The target is a STAS/SEC14 domain-containing protein from Marinoscillum.

Target sequence: MSSSITLKDTSGQTFFFCIPIYERGIIKCTWTGNLMEISPAKEAALSIVQQLKETGYTKVIDDNRLGSGPWPDFMDWLRTDWINALLKTNLKSYAHVVSPDTNAKQPAYEIFNQTIKNVDFVTFGSYDMALNWLEEN

Starting nanobody, numbered sequentially along its chain: QVQLVESGGGLVQPGGSLRLSCAASGSISSFSMVGWYRQAPGEQRESVASMLGDDETNYADSVKGRFTISRDNAKNTVALQMNSLKPEDTAVYYCHASTFLGADSSLYWGQGTQVTVSS

This is the structural model for those sequences.
């Protein structure tokens, strides 16, 4: 059953939402900017894969405008394990809306500016531009 | 089209207190999250405190026990009570409010208010 996913850290603070938007056929993810630990962050990234598999949707908007922090071990995992898991879904278009945090923005650019197996990963400075791009592609 | 305006910043001695306020031009009760970020010169902007919904609060470790976030939906304001201030709390403080439960996602920032903690 494809429903909203809300993830909390060990202190019970919500750090991530992943929501299927029925009227648009888009998986929408929001990072709240709260405390970030690698293990919960991996769980959040995998929930995107889960939602894609359950809905069959082909489009993701990943909103990181409140995000922050350095990400080296997480980035390595994203480039390998997570990308491979995404490629086993129906995903075609992944829009990453960047964090204003320079450290988070730089790693995002490395991962979210490429095409792999006909899946487009694109980075945007504007949520509205990202959403428009998904609607056109 | 919501505007957020901060007030209450200023110069205060270490150990002192300040109360920041953020007035919204639209209804703040409709936002999924409200909060405060700060940025010191040469540093990255960091989350200080946030409130999800009506009662789930989050605080940076560096301010826990000293700062308290609150919201007053009738007055359409968000506040940050800052006690036991330290020089490292010196920064521009920004209010923010956001919605993210639907397809459209609005995120608004205030202009910032300076807090300076120095003897």
């Amino acid at each position: 059953m494809s429903s909203s996913i809300t993830l909390k850290d060990t202190s019970g603070q919500t750090f991530f939402f992943c929501i299927p938007i029925y009227e648009r056929g888009i998986i929408k993810c929001t990072w709240t900017g709260n405390l970030m630990e690698i293990s919960p962050a991996k769980e959040a990234a995998l929930s995107i894969v889960q939602q894609l598999k359950e809905t069959g949707y082909t489009k993701v908007i990943d909103d990181n405008r409140l995000g922050s922090g350095p990400w080296p071990d997480f980035m390595d995992w994203l480039r390998t394990d997570w990308i491979n898991a995404l490629l086993k879904t129906n995903l075609k278009s992944y829009a990453h809306v960047v964090s204003p945090d320079t450290n988070a923005k730089q790693p995002a650019y490395e991962i979210f500016n490429q095409t792999i197996k006909n899946v487009d990963f694109v980075t945007f400075g504007s949520y509205d531009m990202a959403l428009n791009w998904l609607e056109e592609n | 089209q919501v505007q957020l305006v901060e007030s209450g910043g200023g110069l205060v001695q270490p150990g002192g207190s300040l109360r920041l306020s953020c007035a919204a031009s639209g209804s703040i009760s409709s936002f999924s999250m409200v909060g405060w970020y700060r940025q010191a010169p040469g540093e990255q902007r960091e989350s200080v405190a946030s409130m999800l919904g009506d009662d789930e609060t989050n605080y940076a470790d560096s301010v826990k026990g000293r700062f308290t976030i609150s919201r007053d939906n009738a007055k359409n304001t968000v506040a940050l009570q800052m006690n036991s201030l330290k020089p490292e709390d010196t920064a521009v403080y920004y209010c923010h409010a956001s919605t993210f439960l639907g397809a459209d996602s609005s995120l608004y920032w205030g202009q910032g208010t300076q807090v300076t903690v120095s003897s």

All structures and binding outcomes here are computed predictions, not measured results.

## Round 1: H96M

The calculation favors H96M, in the nanobody's CDR3, over the starting design. Both histidine and methionine rest against the target's Leu66, and the flexible, nonpolar methionine may be the better partner for a leucine. In the binder's framework, Tyr37 and Trp109 leave Leu66, while Gln44 picks up target Thr102. This design becomes the baseline.

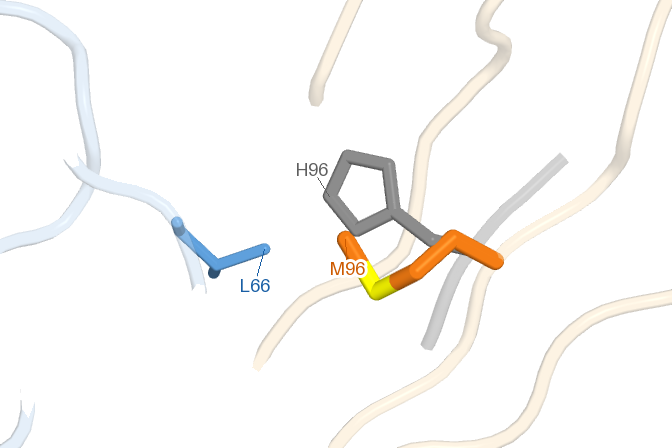
H96M beside target Leu66, with the old side chain in gray, the new one in orange and the target's residues in blue. These views use one predicted model apiece and draw its polar contacts as dashes; the description keeps to bonds found in a majority of the models.

## Round 2: L52Y and F100H

Combining L52Y in CDR2 with F100H in CDR3 ranks far lower than the baseline. Both positions still touch target Phe17, but Tyr52 loses target Thr14 and His100 loses target Thr30. More polar rings may fit this patch poorly, though either substitution could be responsible. Neither is kept.

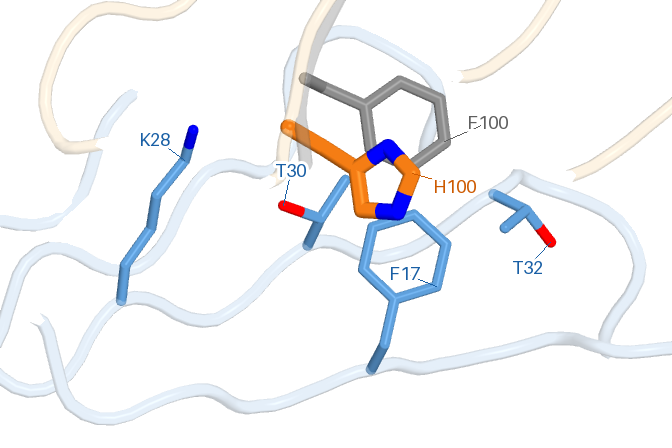
F100H with target Phe17, Lys28, Thr30 and Thr32.

## Round 3: E56T and T57Y

With E56T and T57Y in CDR2, the nanobody is less likely to bind, by the model. Its Glu56 forms a salt bridge with target Lys8 and hydrogen bonds with target Thr14, whereas the short, neutral threonine hardly reaches either. Position 57 also loses its backbone hydrogen bond to target Gln13. These missing polar links plausibly explain the drop, and the baseline stands.

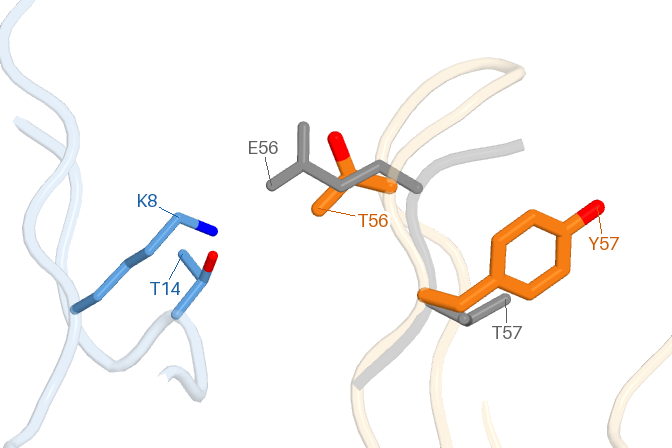
E56T and T57Y near target Lys8 and Thr14, with the old binder overlaid on the new pose.

## Round 4: E56Y and F100W

The pair E56Y and F100W is strongly disfavored by the calculation and is dropped. The model cannot place this nanobody reliably, so there are no new contacts to interpret. Tyrosine lacks the charge that pairs with target Lys8, and tryptophan might crowd target Phe17 and Thr30, but both explanations are conjecture.

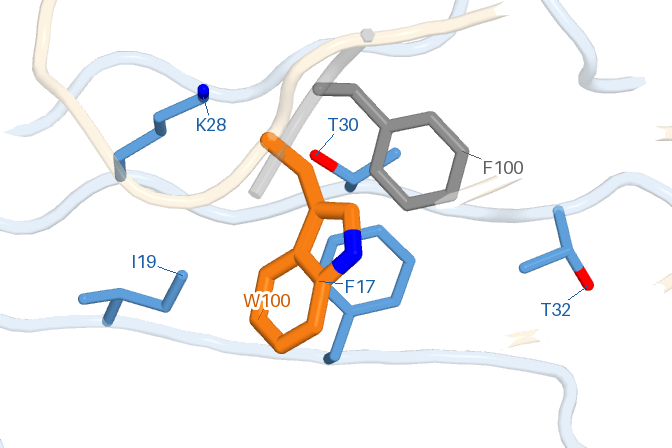
F100W with target Phe17, Ile19, Lys28, Thr30 and Thr32.

## Round 5: L52I and A103M

L52I and A103M leave the ranking about where it was. Ile52 keeps leucine's contact with target Thr14 but gives up target Phe17. Met103 reaches further than alanine, adding the target's Ile21 and Leu131 to the existing contact with Arg24. The gain and loss may cancel, or both may matter little. The baseline is unchanged.

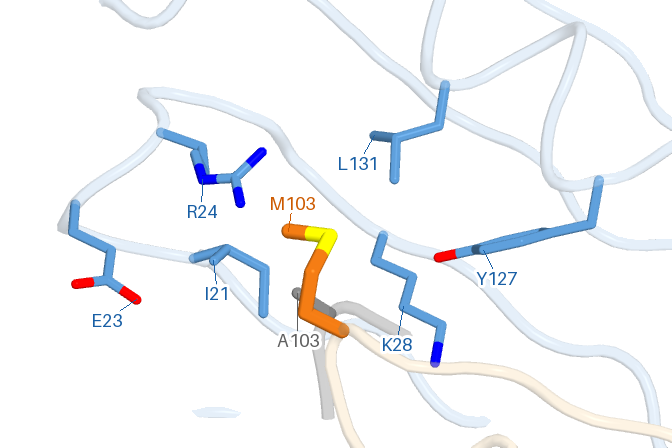
A103M among target residues including Ile21, Arg24, Tyr127 and Leu131.

## Round 6: N58T and F100I

With N58T and F100I, the calculation has no real preference between the new design and the baseline. Thr58, small and polar like asparagine, stays against the target's Gln13 and Asn34 and hydrogen bonds with both. Ile100 loses target Phe17, but retains target Lys28 and Thr30 and adds a backbone hydrogen bond to the latter. Neither substitution carries forward.

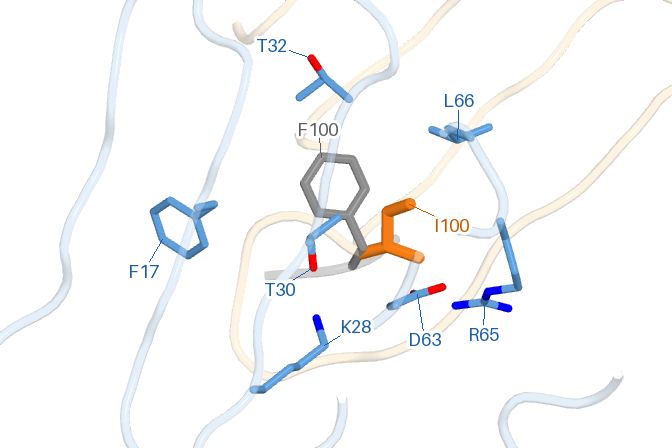
F100I with nearby target residues, including Phe17, Lys28 and Thr30.

## Round 7: A103E and D104F

A103E and D104F, neighbors in CDR3, together rank higher. The salt bridge to target Arg24 passes from the binder's Asp104 to Glu103, which also touches target Ile21. Phe104 lies against the target's Arg24 and Leu131, and its backbone hydrogen bonds with target Lys28.

The pair seems to preserve the charge pairing while adding nonpolar contact, enough to tolerate placing Glu103 near the target's negative Glu23. Both substitutions join H96M in the baseline.

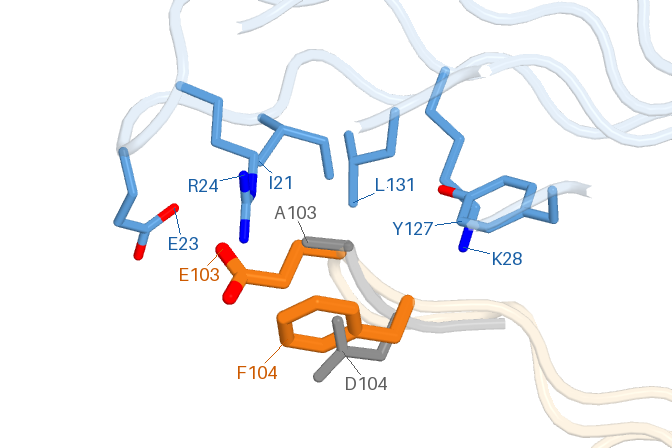
A103E and D104F with target Ile21, Glu23, Arg24, Lys28, Tyr127 and Leu131.

## Round 8: F100T and S106T

By the model, F100T with S106T makes binding much less likely. The binder's Phe100 covers target Phe17 and Thr30 and bonds through its backbone to target Lys28, while Thr100 merely grazes that lysine. Position 106 has little contact before or after, so the lost ring is the likelier cause. The baseline holds.

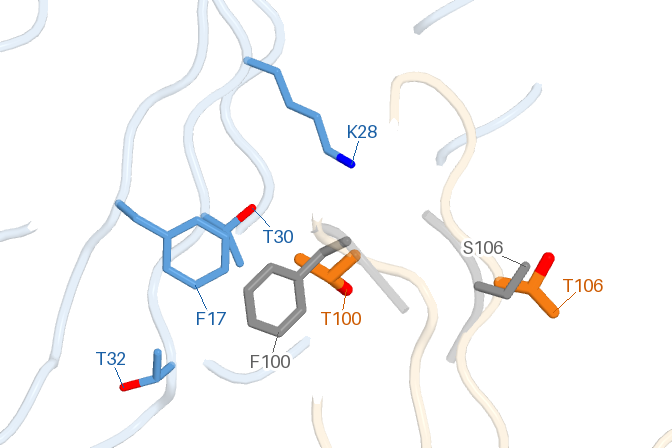
F100T and S106T, shown with target Phe17, Lys28, Thr30 and Thr32.

## Round 9: L52F and F100Y

Next come L52F and F100Y, which rank far lower and are set aside. Both positions still touch target Phe17, with Phe52 adding target Thr32 and Tyr100 trading target Thr30 for Ile19. These contacts do not explain the result, a reminder that touching more of the target need not improve a design.

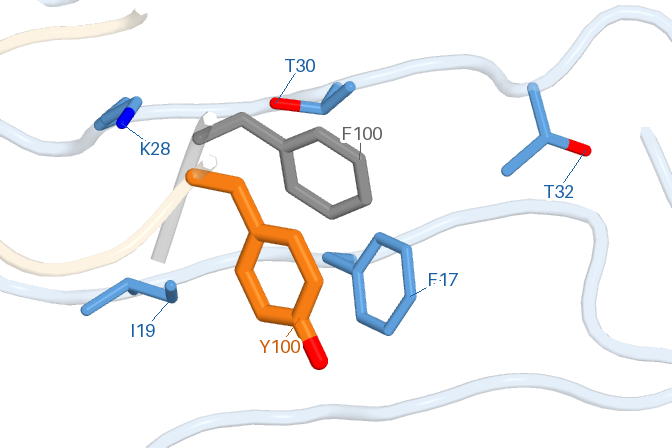
F100Y with target Phe17, Ile19, Lys28, Thr30 and Thr32.

## Round 10: S32D and S98A

S32D in CDR1 and S98A in CDR3 are jointly favored by the calculation. Neither position holds a lasting contact with the target, before or after, and the binder even loses backbone hydrogen bonds to target Tyr127 and Arg65. An indirect effect on loop shape or overall charge is possible, but the contacts offer no explanation. Both enter the baseline.

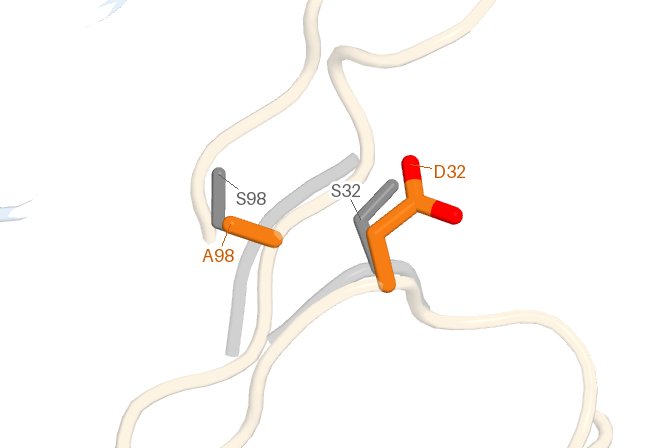
S32D and S98A, with no target residue near enough to draw.

## Round 11: F100M and L101G

A design carrying F100M and L101G ranks lower than the new baseline. The binder's Phe100 and Leu101 both lean on target Phe17, and neither replacement does, although Met100 retains target Lys28 and Thr30. Uncovering that aromatic ring may be the cost, and glycine could also loosen the loop. The pair is discarded.

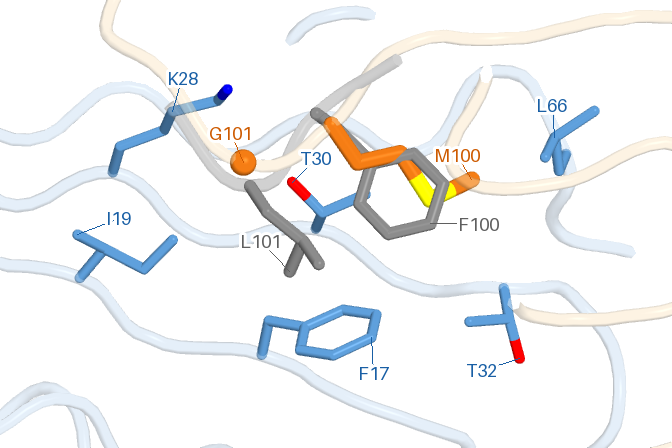
F100M and L101G near target residues including Phe17, Ile19, Lys28 and Thr30.

## Round 12: M33F and S105T

M33F in CDR1 combined with S105T in CDR3 is heavily disfavored by the calculation. The direct partners are unchanged: target Thr32 for position 33, and target Lys28 and Tyr127 for position 105. Elsewhere, the binder's Asn58 and Phe104 lose hydrogen bonds to target Gln13 and Lys28, respectively. Added bulk may shift the fit, but the size of the drop is unexplained. The baseline stays.

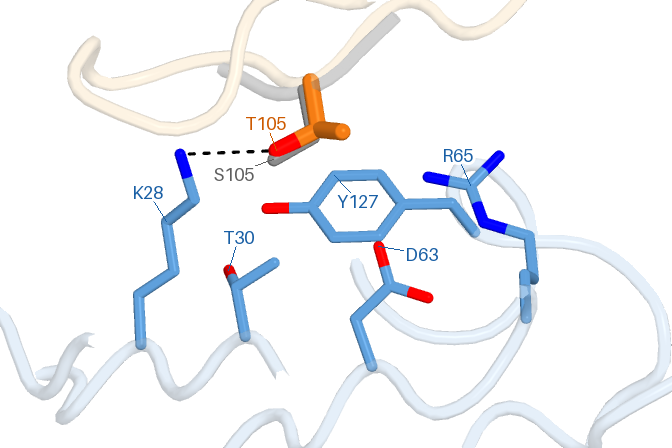
S105T with target Lys28, Thr30, Asp63, Arg65 and Tyr127.

## Round 13: G102S and S105V

After G102S and S105V, the model rates the nanobody far less likely to bind. Ser102 preserves glycine's backbone hydrogen bond to target Lys28, but Val105 has no hydroxyl to bond with that lysine. Between them, the binder's Phe104 loses its hold on target Arg24, Lys28 and Leu131, suggesting that this stretch of loop no longer sits as well. Neither is adopted.

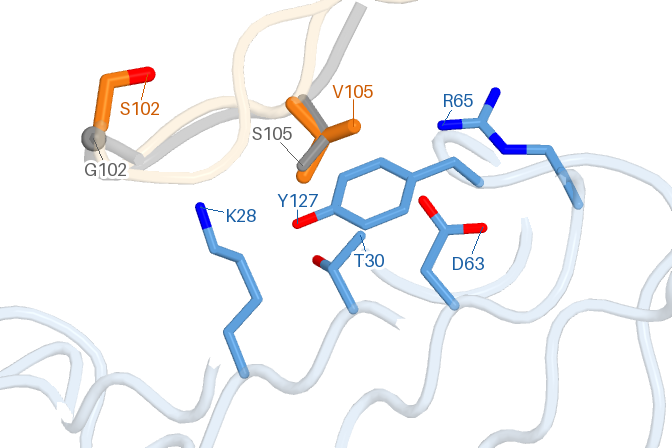
G102S and S105V with target Lys28, Thr30, Asp63, Arg65 and Tyr127.

## Round 14: F100I

On its own, F100I ranks far lower, so Phe100 stays. Isoleucine keeps target Lys28 and Thr30 but loses target Phe17, and the binder's Phe104 and Ser105 lose their hydrogen bonds to Lys28.

The same substitution also loses Phe17 in round 6, with little net effect. That design includes N58T and lacks the changes from rounds 7 and 10, so the ring's value appears to depend on the surrounding sequence.

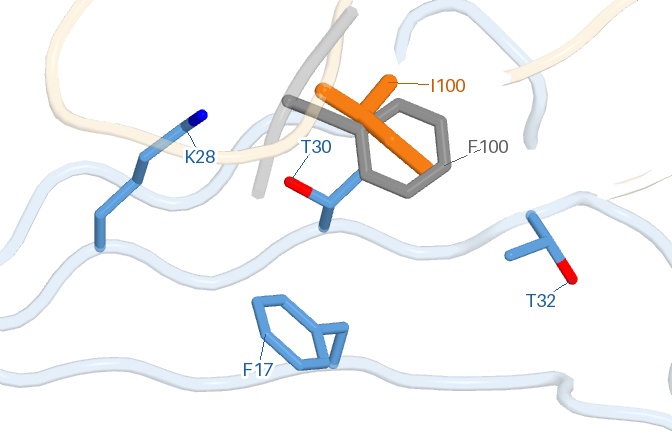
F100I beside target Phe17, Lys28, Thr30 and Thr32.

## Round 15: G102L and S105G

G102L with S105G is sharply disfavored by the calculation. Leu102 maintains the backbone bond to target Lys28 but finds no partner for its larger side chain. Gly105 gains a backbone hydrogen bond to target Arg65 while giving up serine's contacts with target Lys28 and Tyr127. Either that trade or altered loop geometry could be responsible, and the baseline remains.

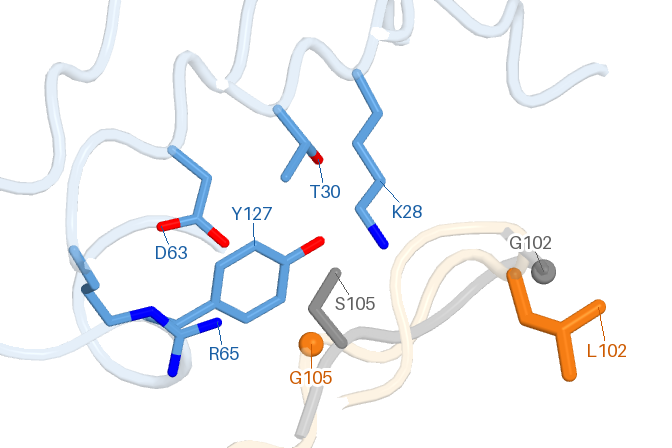
G102L and S105G with target Lys28, Thr30, Asp63, Arg65 and Tyr127.

## Round 16: N58P and G102N

Introducing N58P and G102N makes binding less likely, by the model. Pro58 touches target Gln13 but lacks asparagine's hydrogen bond to it and its contact with target Asn34. The binder's Thr57 loses its own bond to Gln13, perhaps because proline constrains the backbone. Asn102 keeps its backbone bond to target Lys28, though replacing glycine may carry a cost too. Both are dropped.

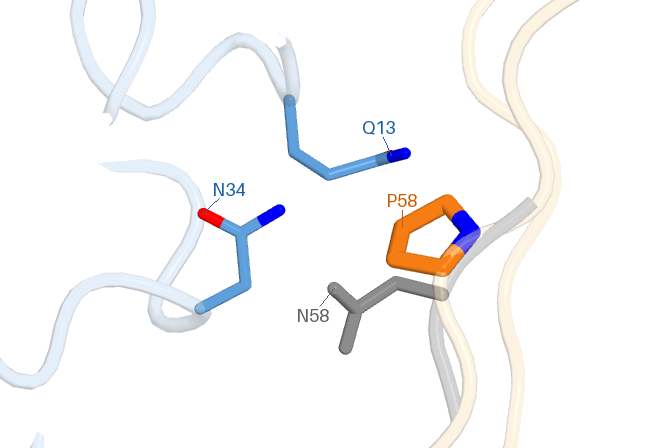
N58P with target Gln13 and Asn34.

## Round 17: E56L and L101Q

E56L and L101Q rank far below the baseline and are not kept. Leu56 cannot reproduce glutamate's salt bridge to target Lys8 or its hydrogen bonds to target Thr14, and Gln101 loses leucine's contact with target Phe17. The chemistry looks mismatched at both sites, with a nonpolar side chain at a polar patch and the reverse.

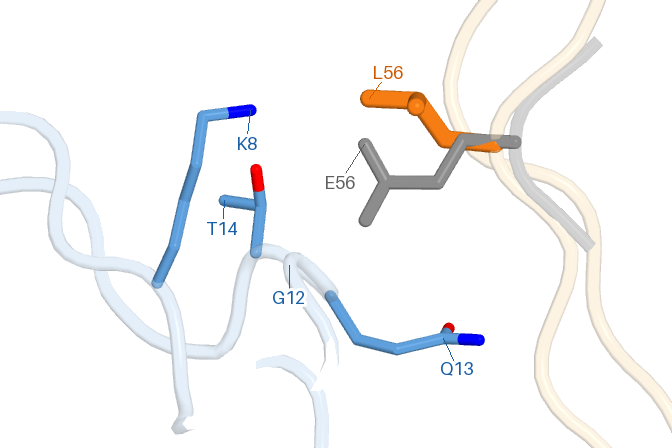
E56L with target Lys8, Gly12, Gln13 and Thr14.

## The resulting design

The best design is the baseline from round 10, carrying S32D, H96M, S98A, A103E and D104F. It ranks far higher than the starting nanobody, and the model is confident in its interface.

Final sequence: QVQLVESGGGLVQPGGSLRLSCAASGSISSFDMVGWYRQAPGEQRESVASMLGDDETNYADSVKGRFTISRDNAKNTVALQMNSLKPEDTAVYYCMAATFLGEFSSLYWGQGTQVTVSS

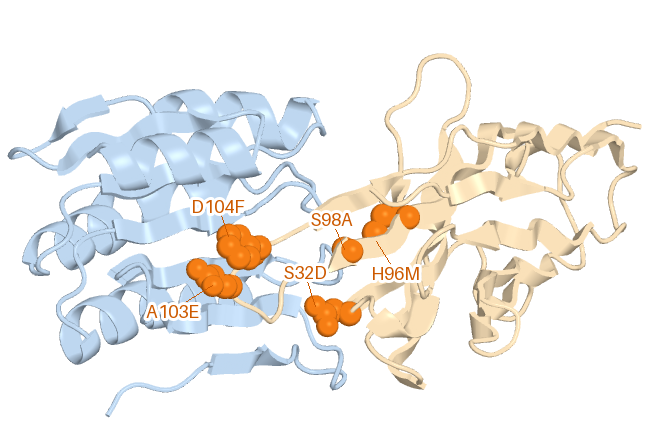
The whole final complex, with the target in pale blue, the binder in pale orange and side chains that differ from the start as orange spheres.

## What this target wants from a binder

The predictions favor nonpolar side chains against the target's hydrophobic residues. The binder's Leu52, Phe100 and Leu101 gather around target Phe17, while its Met96 and Leu107 meet target Leu66. Methionine at 96 is the only improvement isolated by a single substitution.

Along CDR3, the favored pattern is an acidic residue at 103 for target Arg24, paired with an aromatic one at 104 that reaches target Leu131. Small residues flank them: Gly102 bonds to target Lys28 through its backbone, and Ser105 through its hydroxyl. In CDR2, the model prefers glutamate at 56 for target Lys8 and Thr14, and a small polar residue at 58 for target Gln13 and Asn34. The binder's Asp32 and Ala98 are favored when introduced together, though neither stays in touch with the target.

Most warnings come from paired substitutions, so individual blame is uncertain. Still, the predictions argue against removing the charge at binder position 56, putting rings at 33 or 52, or replacing Leu101, Gly102 or Ser105. They also favor keeping Phe100: no design that replaces it ranks higher, and all but one rank lower.